# An antibody Fv against a bacterial DUF4357 protein

The antibody covered a mixed surface of strand, helix and loops on its target, a bacterial DUF4357 domain-containing protein. That surface offered charged side chains, nonpolar patches and exposed backbone. All structures and binding outcomes here were computed from modelled interfaces, and none was measured.

Target sequence: ITDAEGQVLLGNKPENTDSKVIHFTYSIFEATARAVYKPSDGTWTVIAGSTALNRHMVIMDNGVVLRRRRYLAEGRMRLREDGLLEYVQNIVYNSPTTAAQDIVGGARNGWTSWVDSEGNLARIYKPESPVVKPRPRTKNKVAEQATE

Starting Fv: VH: QVQLVQSGAEVKKPGSSVKVSCKASGGKIKGSVIGWVRQAPGQGLEWVGSVVPARGKANYARKFQGRVTITADKSSNIAYMELTSLRFEDTAVYYCAREGASNRRRGPRGYSDSTFVWGQGTTVTVSS VL: QSALTQPPSASGSPGQSVTISCTGTYNDGGSQNFISWYQQHAGKVPKLMIFEVSGRPSGVPDRFSGSKSGNTASLTVSGLQAEDEADYYCSSSPESTDLEVFGGGTKLTVL

Backbone model:
Amino acid sequence: ITDAEGQVLLGNKPENTDSKVIHFTYSIFEATARAVYKPSDGTWTVIAGSTALNRHMVIMDNGVVLRRRRYLAEGRMRLREDGLLEYVQNIVYNSPTTAAQDIVGGARNGWTSWVDSEGNLARIYKPESPVVKPRPRTKNKVAEQATE
Amino acid sequence: QVQLVQSGAEVKKPGSSVKVSCKASGGKIKGSVIGWVRQAPGQGLEWVGSVVPARGKANYARKFQGRVTITADKSSNIAYMELTSLRFEDTAVYYCAREGASNRRRGPRGYSDSTFVWGQGTTVTVSS
Amino acid sequence: QSALTQPPSASGSPGQSVTISCTGTYNDGGSQNFISWYQQHAGKVPKLMIFEVSGRPSGVPDRFSGSKSGNTASLTVSGLQAEDEADYYCSSSPESTDLEVFGGGTKLTVL
Repeated sequence: ITDAEGQVLLGNKPENTDSKVIHFTYSIFEATARAVYKPSDGTWTVIAGSTALNRHMVIMDNGVVLRRRRYLAEGRMRLREDGLLEYVQNIVYNSPTTAAQDIVGGARNGWTSWVDSEGNLARIYKPESPVVKPRPRTKNKVAEQATE
Repeated sequence: QVQLVQSGAEVKKPGSSVKVSCKASGGKIKGSVIGWVRQAPGQGLEWVGSVVPARGKANYARKFQGRVTITADKSSNIAYMELTSLRFEDTAVYYCAREGASNRRRGPRGYSDSTFVWGQGTTVTVSS
Repeated sequence: QSALTQPPSASGSPGQSVTISCTGTYNDGGSQNFISWYQQHAGKVPKLMIFEVSGRPSGVPDRFSGSKSGNTASLTVSGLQAEDEADYYCSSSPESTDLEVFGGGTKLTVL
């Protein structure tokens, strides 16, 4: 499993049976980011050279703050002279929303933030929502019985 | 700038059907989501459903499941909402809306972004 | 999430601040529940004022702001002006579903 270190997603040979990827851009104020979406495994890779706003929009997702601090400390992002953050390495995300939030520094819906080269919303590529299924019976009652 | 123009007002009898159209200009619907929202006289906004024209995928509020069909024709750039088995309570203004991108881009003339665009509304009156 | 509750009315004098609440939104373990606010003047189509909790589209004055805490989203209108008199609706669009729901609306009166 590849993590947020920006390493090649598949450590093995890339015999990915679905080689299709979709390229997206997200522009917000002075920042511009590029990402590659791979539907076969759901990953979103923000490409080195992308920029992000160096601000924290208020009272919200501490994950953005902590992730960006970590990336800066690890040298995976840097602060540019113009005040923007820059991706020094590719960074892999498991959702377009988390990626977009790191670009804007706050809450954002990634499916309506990223656009492809034709201006289409990422939303048109979103996997179908799963049908709500009953959860399997929990084992808590079984564990309680076992202690008897 | 995308604009949405809806079909004209309709007067219908209970038990009949209505099909409202929503034509986009200044941009294509194929890359976006088209939603439908209604507003009965003196009442609030109520989501009916949406369609993703590129995929033909539609989603409906539970209240309308089984009575509504939302479709899109990418080649003509028109979305449709059909509501069947009309009741007096279906009397409302029906709006289509196109979802815009959540970005704000710096350009030569300052900042720009995509916005959520509404049609002008279509009044559907159900009366005997 | 099923229903969004708004107060049926709110009021303030010019220059004051008014906050309109929208209860029933929720945060489900990192999944986002995105909140929008719409303004509707009598006889007009709705206009998006706030998207994704706190984002403001181009052309919307910065005296309109949005926030969320727990299961309640808030729209704050500061520096209240006569033209702010309108109906205001929140909506919730959970990222985990393709569904949307609107609150019942709040009539804002400028005194």

Antibody residues are marked HC (heavy chain) or LC (light chain) and numbered sequentially along each chain; unmarked residues belong to the target. Each candidate was built from, and compared with, the best design so far, called the working design.

## CDR-L1 and the Arg108–Asn109 loop

HC G31E + LC F34M ranked far worse. HC Gly31 had made a backbone hydrogen bond with Leu121, while LC Phe34 had rested against Arg108 and Asn109. The candidate had no reliable binding pose. Either crowding from the glutamate or loss of the flat aromatic ring could have contributed.

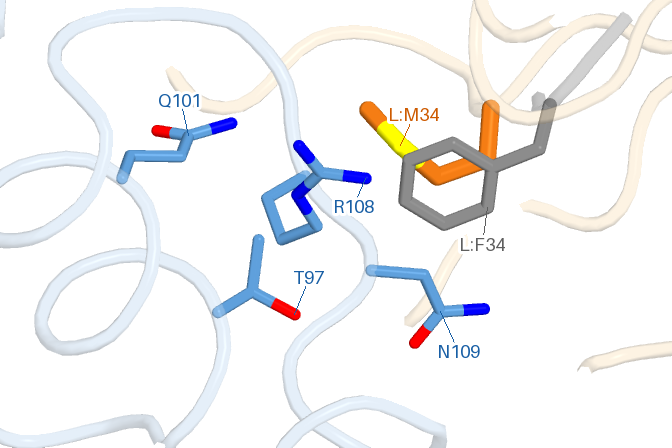
LC F34M near target Thr97, Gln101, Arg108 and Asn109, with the old side chain gray, the new one orange and target residues blue. In every panel, a dashed line is a polar contact in that particular model; some don't hold up in repeat predictions, and the text doesn't count them.

HC R105K + LC F34N came out behind in the prediction. HC Lys105 lay against Ser27 as the arginine had, but LC Asn34 reached only Asn109. The missing contact with Arg108 was a plausible cause, although the lysine's share was unknown.

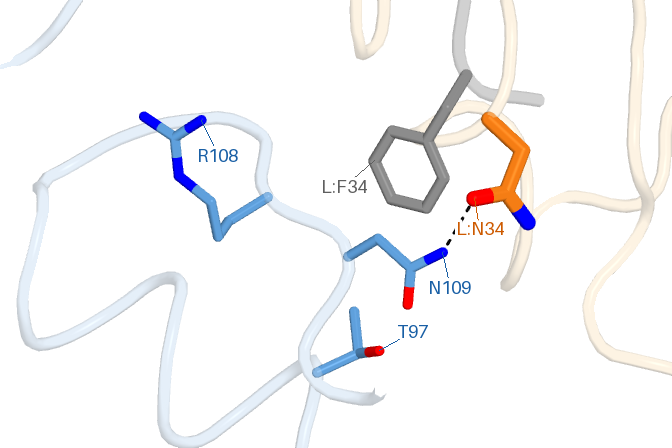
LC F34N with target Thr97, Arg108 and Asn109.

## CDR-H3 and CDR-L2

HC A101S ranked better and became the working design. The alanine had only grazed Thr112, Val115 and Leu121, whereas the serine hydrogen-bonded to the backbone of Thr112. Adding a polar partner with so little bulk apparently outweighed the loss of LC Glu95's packing against Thr97.

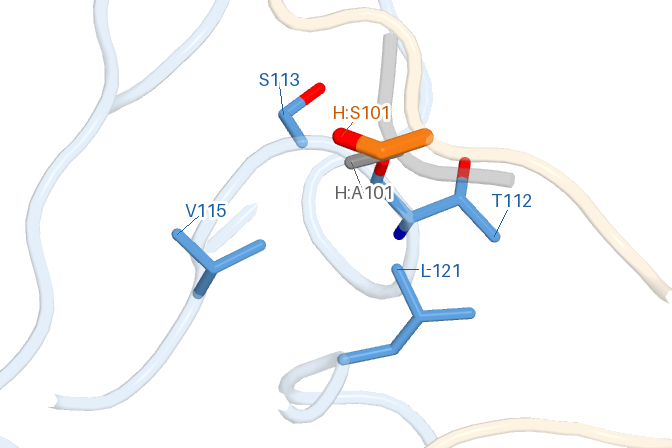
HC A101S among target Thr112, Ser113, Val115 and Leu121.

With HC G107D + LC V53D, predicted affinity increased, and both substitutions were kept. HC position 107 had no lasting target contact before or after, but LC Asp53 reached Ala107, which the valine had not. The pose shifted: HC Ser102 gained a hydrogen bond to Tyr26 and HC Asn103 one to the Thr25 backbone, while HC Tyr111 left Phe29. The benefit may have come from this reseating and could not be assigned to either aspartate.

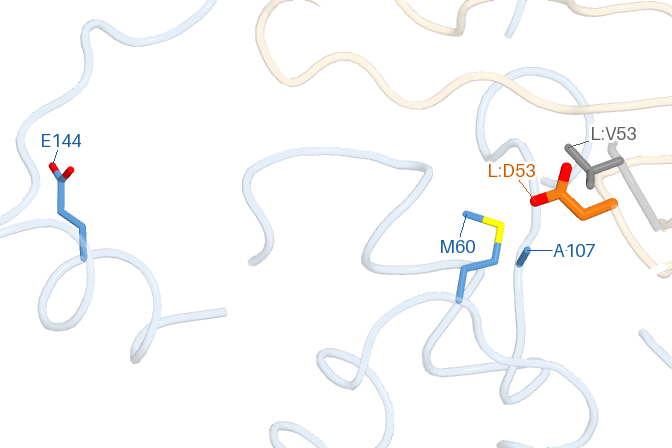
LC V53D with target Met60, Ala107 and Glu144.

HC S102T was disfavored by the calculation. Threonine preserved the hydrogen bond to Tyr26 and added contact with Arg108, but the pose moved. HC Arg104 came away from Phe29, and LC Asp98 lost a salt bridge with Arg123. The extra methyl group seemed hard to accommodate without disturbing other contacts.

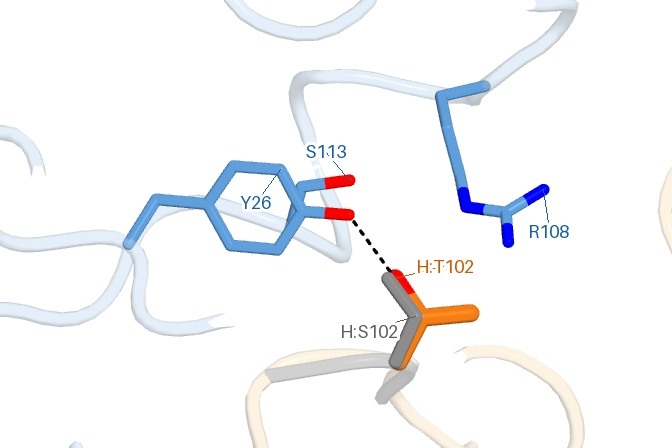
HC S102T beside target Tyr26, Arg108 and Ser113.

## CDR-L3, CDR-L1 and nearby heavy-chain loops

HC S32F + HC V33Q + LC E95Y ranked lower. The new heavy-chain residues kept their predecessors' contacts, HC Phe32 with Leu121 and HC Gln33 with Arg123. LC Glu95, however, had hydrogen-bonded to Thr97 and Lys126 and leaned on Trp111, and the tyrosine held none of these. The pose shifted, adding some heavy-chain packing but breaking the bond from LC Gln32 to Gln101 and the salt bridge from LC Asp98 to Arg123. Losing the glutamate was the likeliest cause, though it was not tested alone.

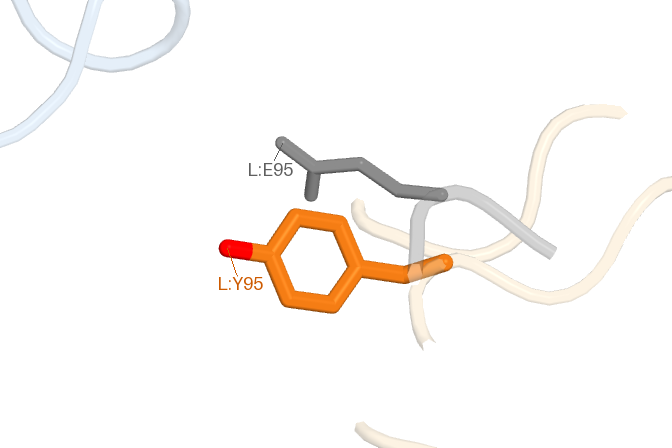
LC E95Y, with the old binder laid onto the new pose and no target residue close enough to draw.

Predicted affinity decreased with LC F34V alone. Valine touched Ala107 and Arg108 but gave up Asn109. As the pose adjusted, LC Glu52 lost its bond to the Asn109 backbone, LC Gln32 its bond to Gln101, and HC Arg104 its contact with Phe29. This suggested that the broad ring spanned Arg108 and Asn109 in a way a small branched side chain could not.

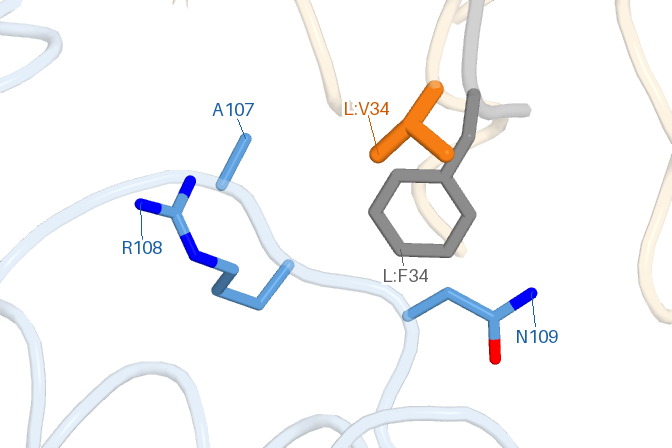
LC F34V near target Ala107, Arg108 and Asn109, with the old binder laid onto the new pose.

HC N103M + LC F34Q fell far behind in the prediction, with no dependable pose. HC Asn103 had hydrogen-bonded to the backbones of Thr25, Ser27 and Ser113 while nestling against Tyr26 and Val115. Methionine lacks the amide suited to that role, and the second substitution again removed the ring beside Arg108. Either loss could have been costly.

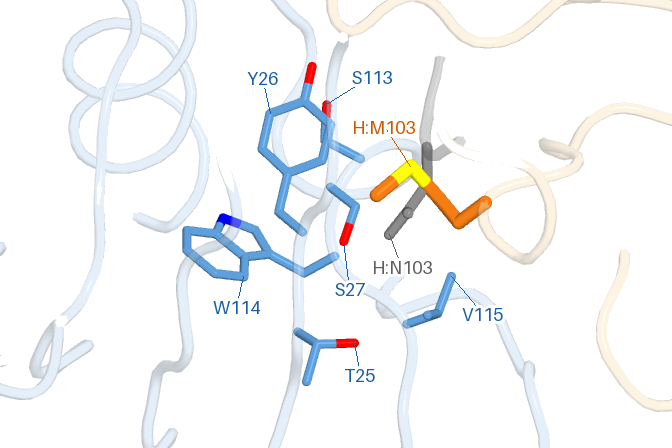
HC N103M near target Thr25, Tyr26, Ser27, Ser113, Trp114 and Val115, with the variant laid onto the earlier design's pose.

## The heavy-chain loops around Thr112 and Arg123

HC V52Y + HC E99Y + LC T97D was strongly disfavored by the calculation. HC Val52 had packed against Ile124, HC Glu99 had formed a salt bridge with Arg123, and LC Thr97 had bonded through its backbone to Lys126. No trustworthy pose emerged. The tyrosines added bulk and removed a complementary charge, which may have spoiled the fit.

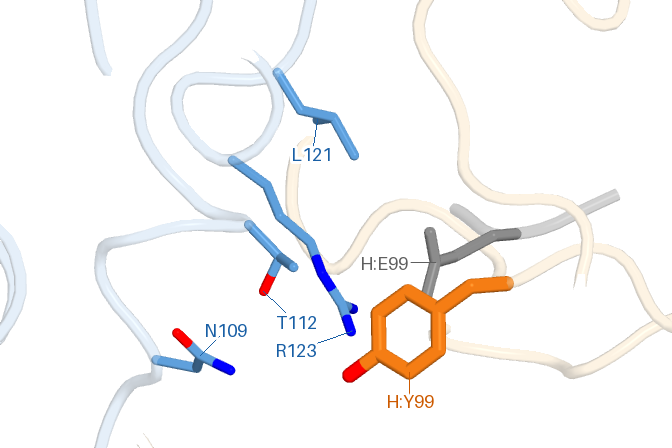
HC E99Y with target Asn109, Thr112, Leu121 and Arg123.

HC S101P + HC R104D ranked far lower, and its placement on the target was uncertain. Proline removed the hydroxyl that had bonded to Thr112 and would also constrain the loop. HC Arg104 had paired its backbone with Ser27 and touched Phe29, a contact that a short, acidic aspartate might struggle to keep.

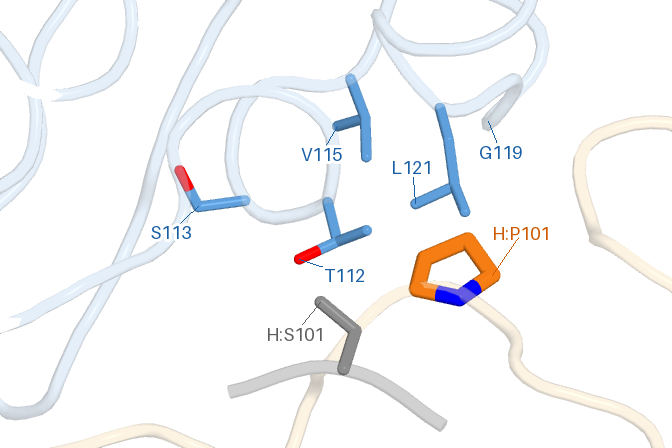
HC S101P among target Thr112, Ser113, Val115, Gly119 and Leu121.

HC G31R + HC S102K + LC T97V also ranked far worse, without a convincing pose. The original residues had hydrogen-bonded to Leu121, Tyr26 and Lys126, respectively. Long, positive side chains in place of glycine and serine may have been too large for these close approaches, but the three effects could not be separated.

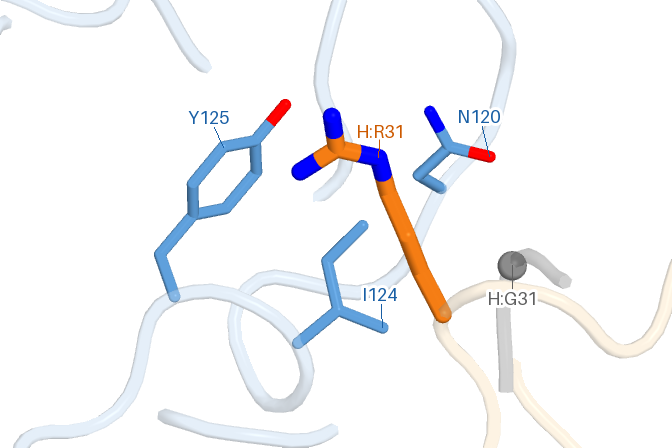
HC G31R near target Asn120, Ile124 and Tyr125, with the variant laid onto the earlier design's pose.

## The Arg123–Ser129 stretch and the Tyr26 strand

HC V33L + HC K57R + LC S96I came out ahead in the prediction and became the working design. HC Leu33 stayed against Arg123. HC Arg57 kept the lysine's contact with Glu128 and added hydrogen bonds to the backbones of Arg123 and Lys126, as a guanidinium group is well equipped to do. LC Ser96 had only brushed Pro130, whereas LC Ile96 bonded through its backbone to Ser129. In the shifted pose, HC Val52 reached Arg123 and HC Arg106 reached Leu121, while HC Glu99 left Thr112. The gain belonged to the combination.

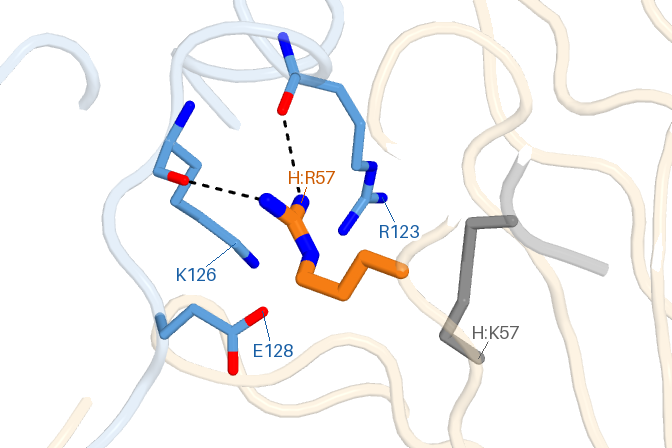
HC K57R with target Arg123, Lys126 and Glu128.

HC S32Y + HC R104P + LC E100H lowered predicted affinity sharply. HC Tyr32 still touched Leu121, and LC position 100 remained without steady contact. HC Pro104 lost the backbone pairing with Ser27, perhaps because proline has no amide hydrogen to donate. HC Gly31 and HC Arg57 also lost their hydrogen bonds to the target backbone, which new contacts from HC Arg55 apparently did not offset.

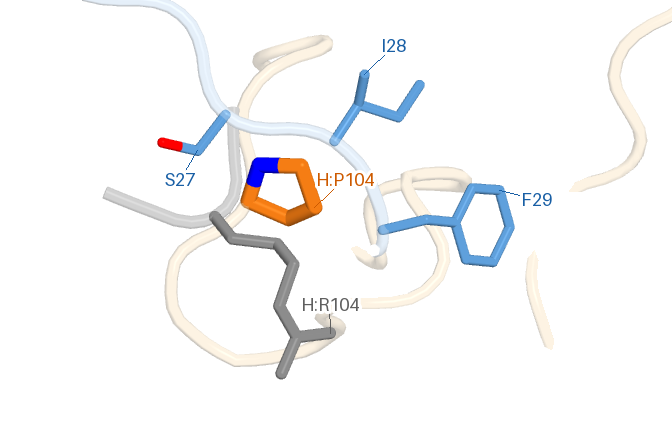
HC R104P beside target Ser27, Ile28 and Phe29.

LC P94N ranked about the same and was not kept. Neither residue engaged the target steadily. HC Arg55 gained contacts with Ile124, Lys126 and Glu128, while HC Arg57 lost its bonds to the target backbone and HC Val52 left Ile124, possibly an even exchange.

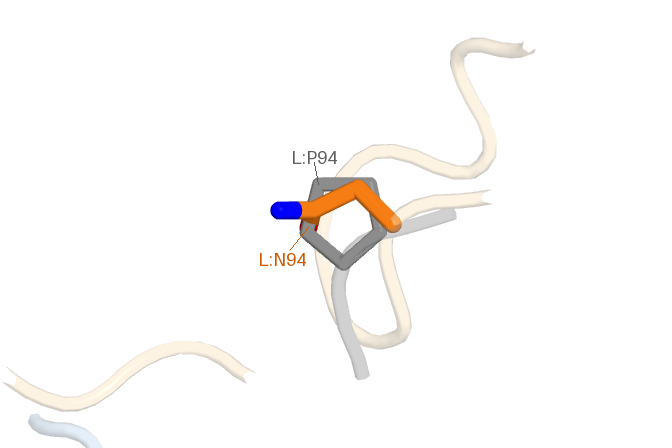
LC P94N, with no target residue close enough to draw.

HC S102T, repeated on this working design, again ranked worse. Threonine kept the bond to Tyr26 and touched Arg108, but this time LC Phe51 lost its contact with that arginine. In both backgrounds, the added methyl seemed to gain one contact at the expense of existing ones.

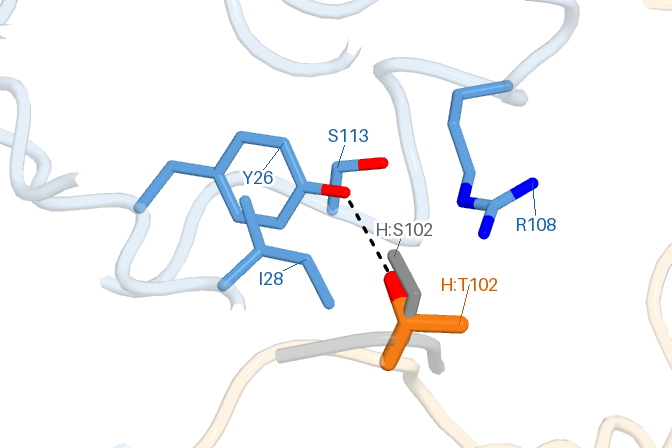
HC S102T with target Tyr26, Ile28, Arg108 and Ser113.

## The whole interface

The best design carried HC V33L + K57R + A101S + G107D and LC V53D + S96I. It ranked far better than the start, with a confidently predicted interface.

Final Fv: VH: QVQLVQSGAEVKKPGSSVKVSCKASGGKIKGSLIGWVRQAPGQGLEWVGSVVPARGRANYARKFQGRVTITADKSSNIAYMELTSLRFEDTAVYYCAREGSSNRRRDPRGYSDSTFVWGQGTTVTVSS VL: QSALTQPPSASGSPGQSVTISCTGTYNDGGSQNFISWYQQHAGKVPKLMIFEDSGRPSGVPDRFSGSKSGNTASLTVSGLQAEDEADYYCSSSPEITDLEVFGGGTKLTVL

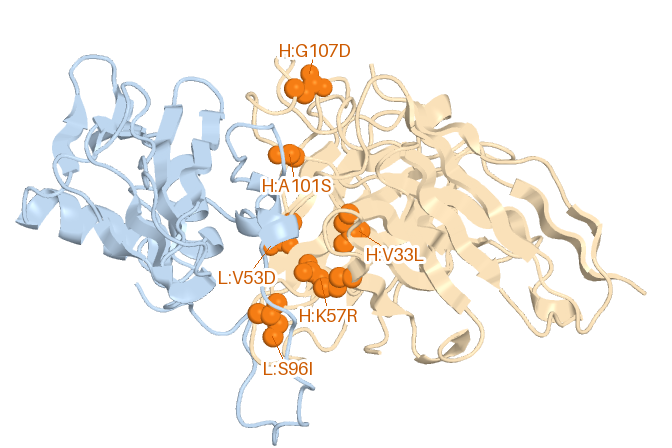
The final complex, with the target pale blue, the binder pale orange and side chains that differ from the start as orange spheres.

The predictions favored a binder that hydrogen-bonded to the target's exposed backbone. In CDR-H3, that meant a small hydroxyl at HC Ser101 for Thr112, an amide at HC Asn103 for Thr25, Ser27 and Ser113, and the main chain of HC Arg104 for Ser27. Beside Tyr26, HC Ser102 was preferred to threonine.

Around Arg108 and Asn109, the favored arrangement was an aromatic LC Phe34 alongside LC Phe51 and acidic LC Glu52. Arg123 and Lys126 were met by the negative charges of HC Glu99 and LC Asp98, and LC Glu95 held Thr97 and Trp111. Nonpolar HC Leu33 and HC Val52 covered Arg123 and Ile124, with HC Arg57 reaching the adjoining backbone.

On single substitutions, the calculations argued against valine at LC position 34 and an added methyl at HC position 102. With less certainty, since these came in combinations, they also disfavored large residues at HC position 31, proline at HC positions 101 and 104, loss of the HC Asn103 amide, and tyrosine in place of HC Glu99 or LC Glu95.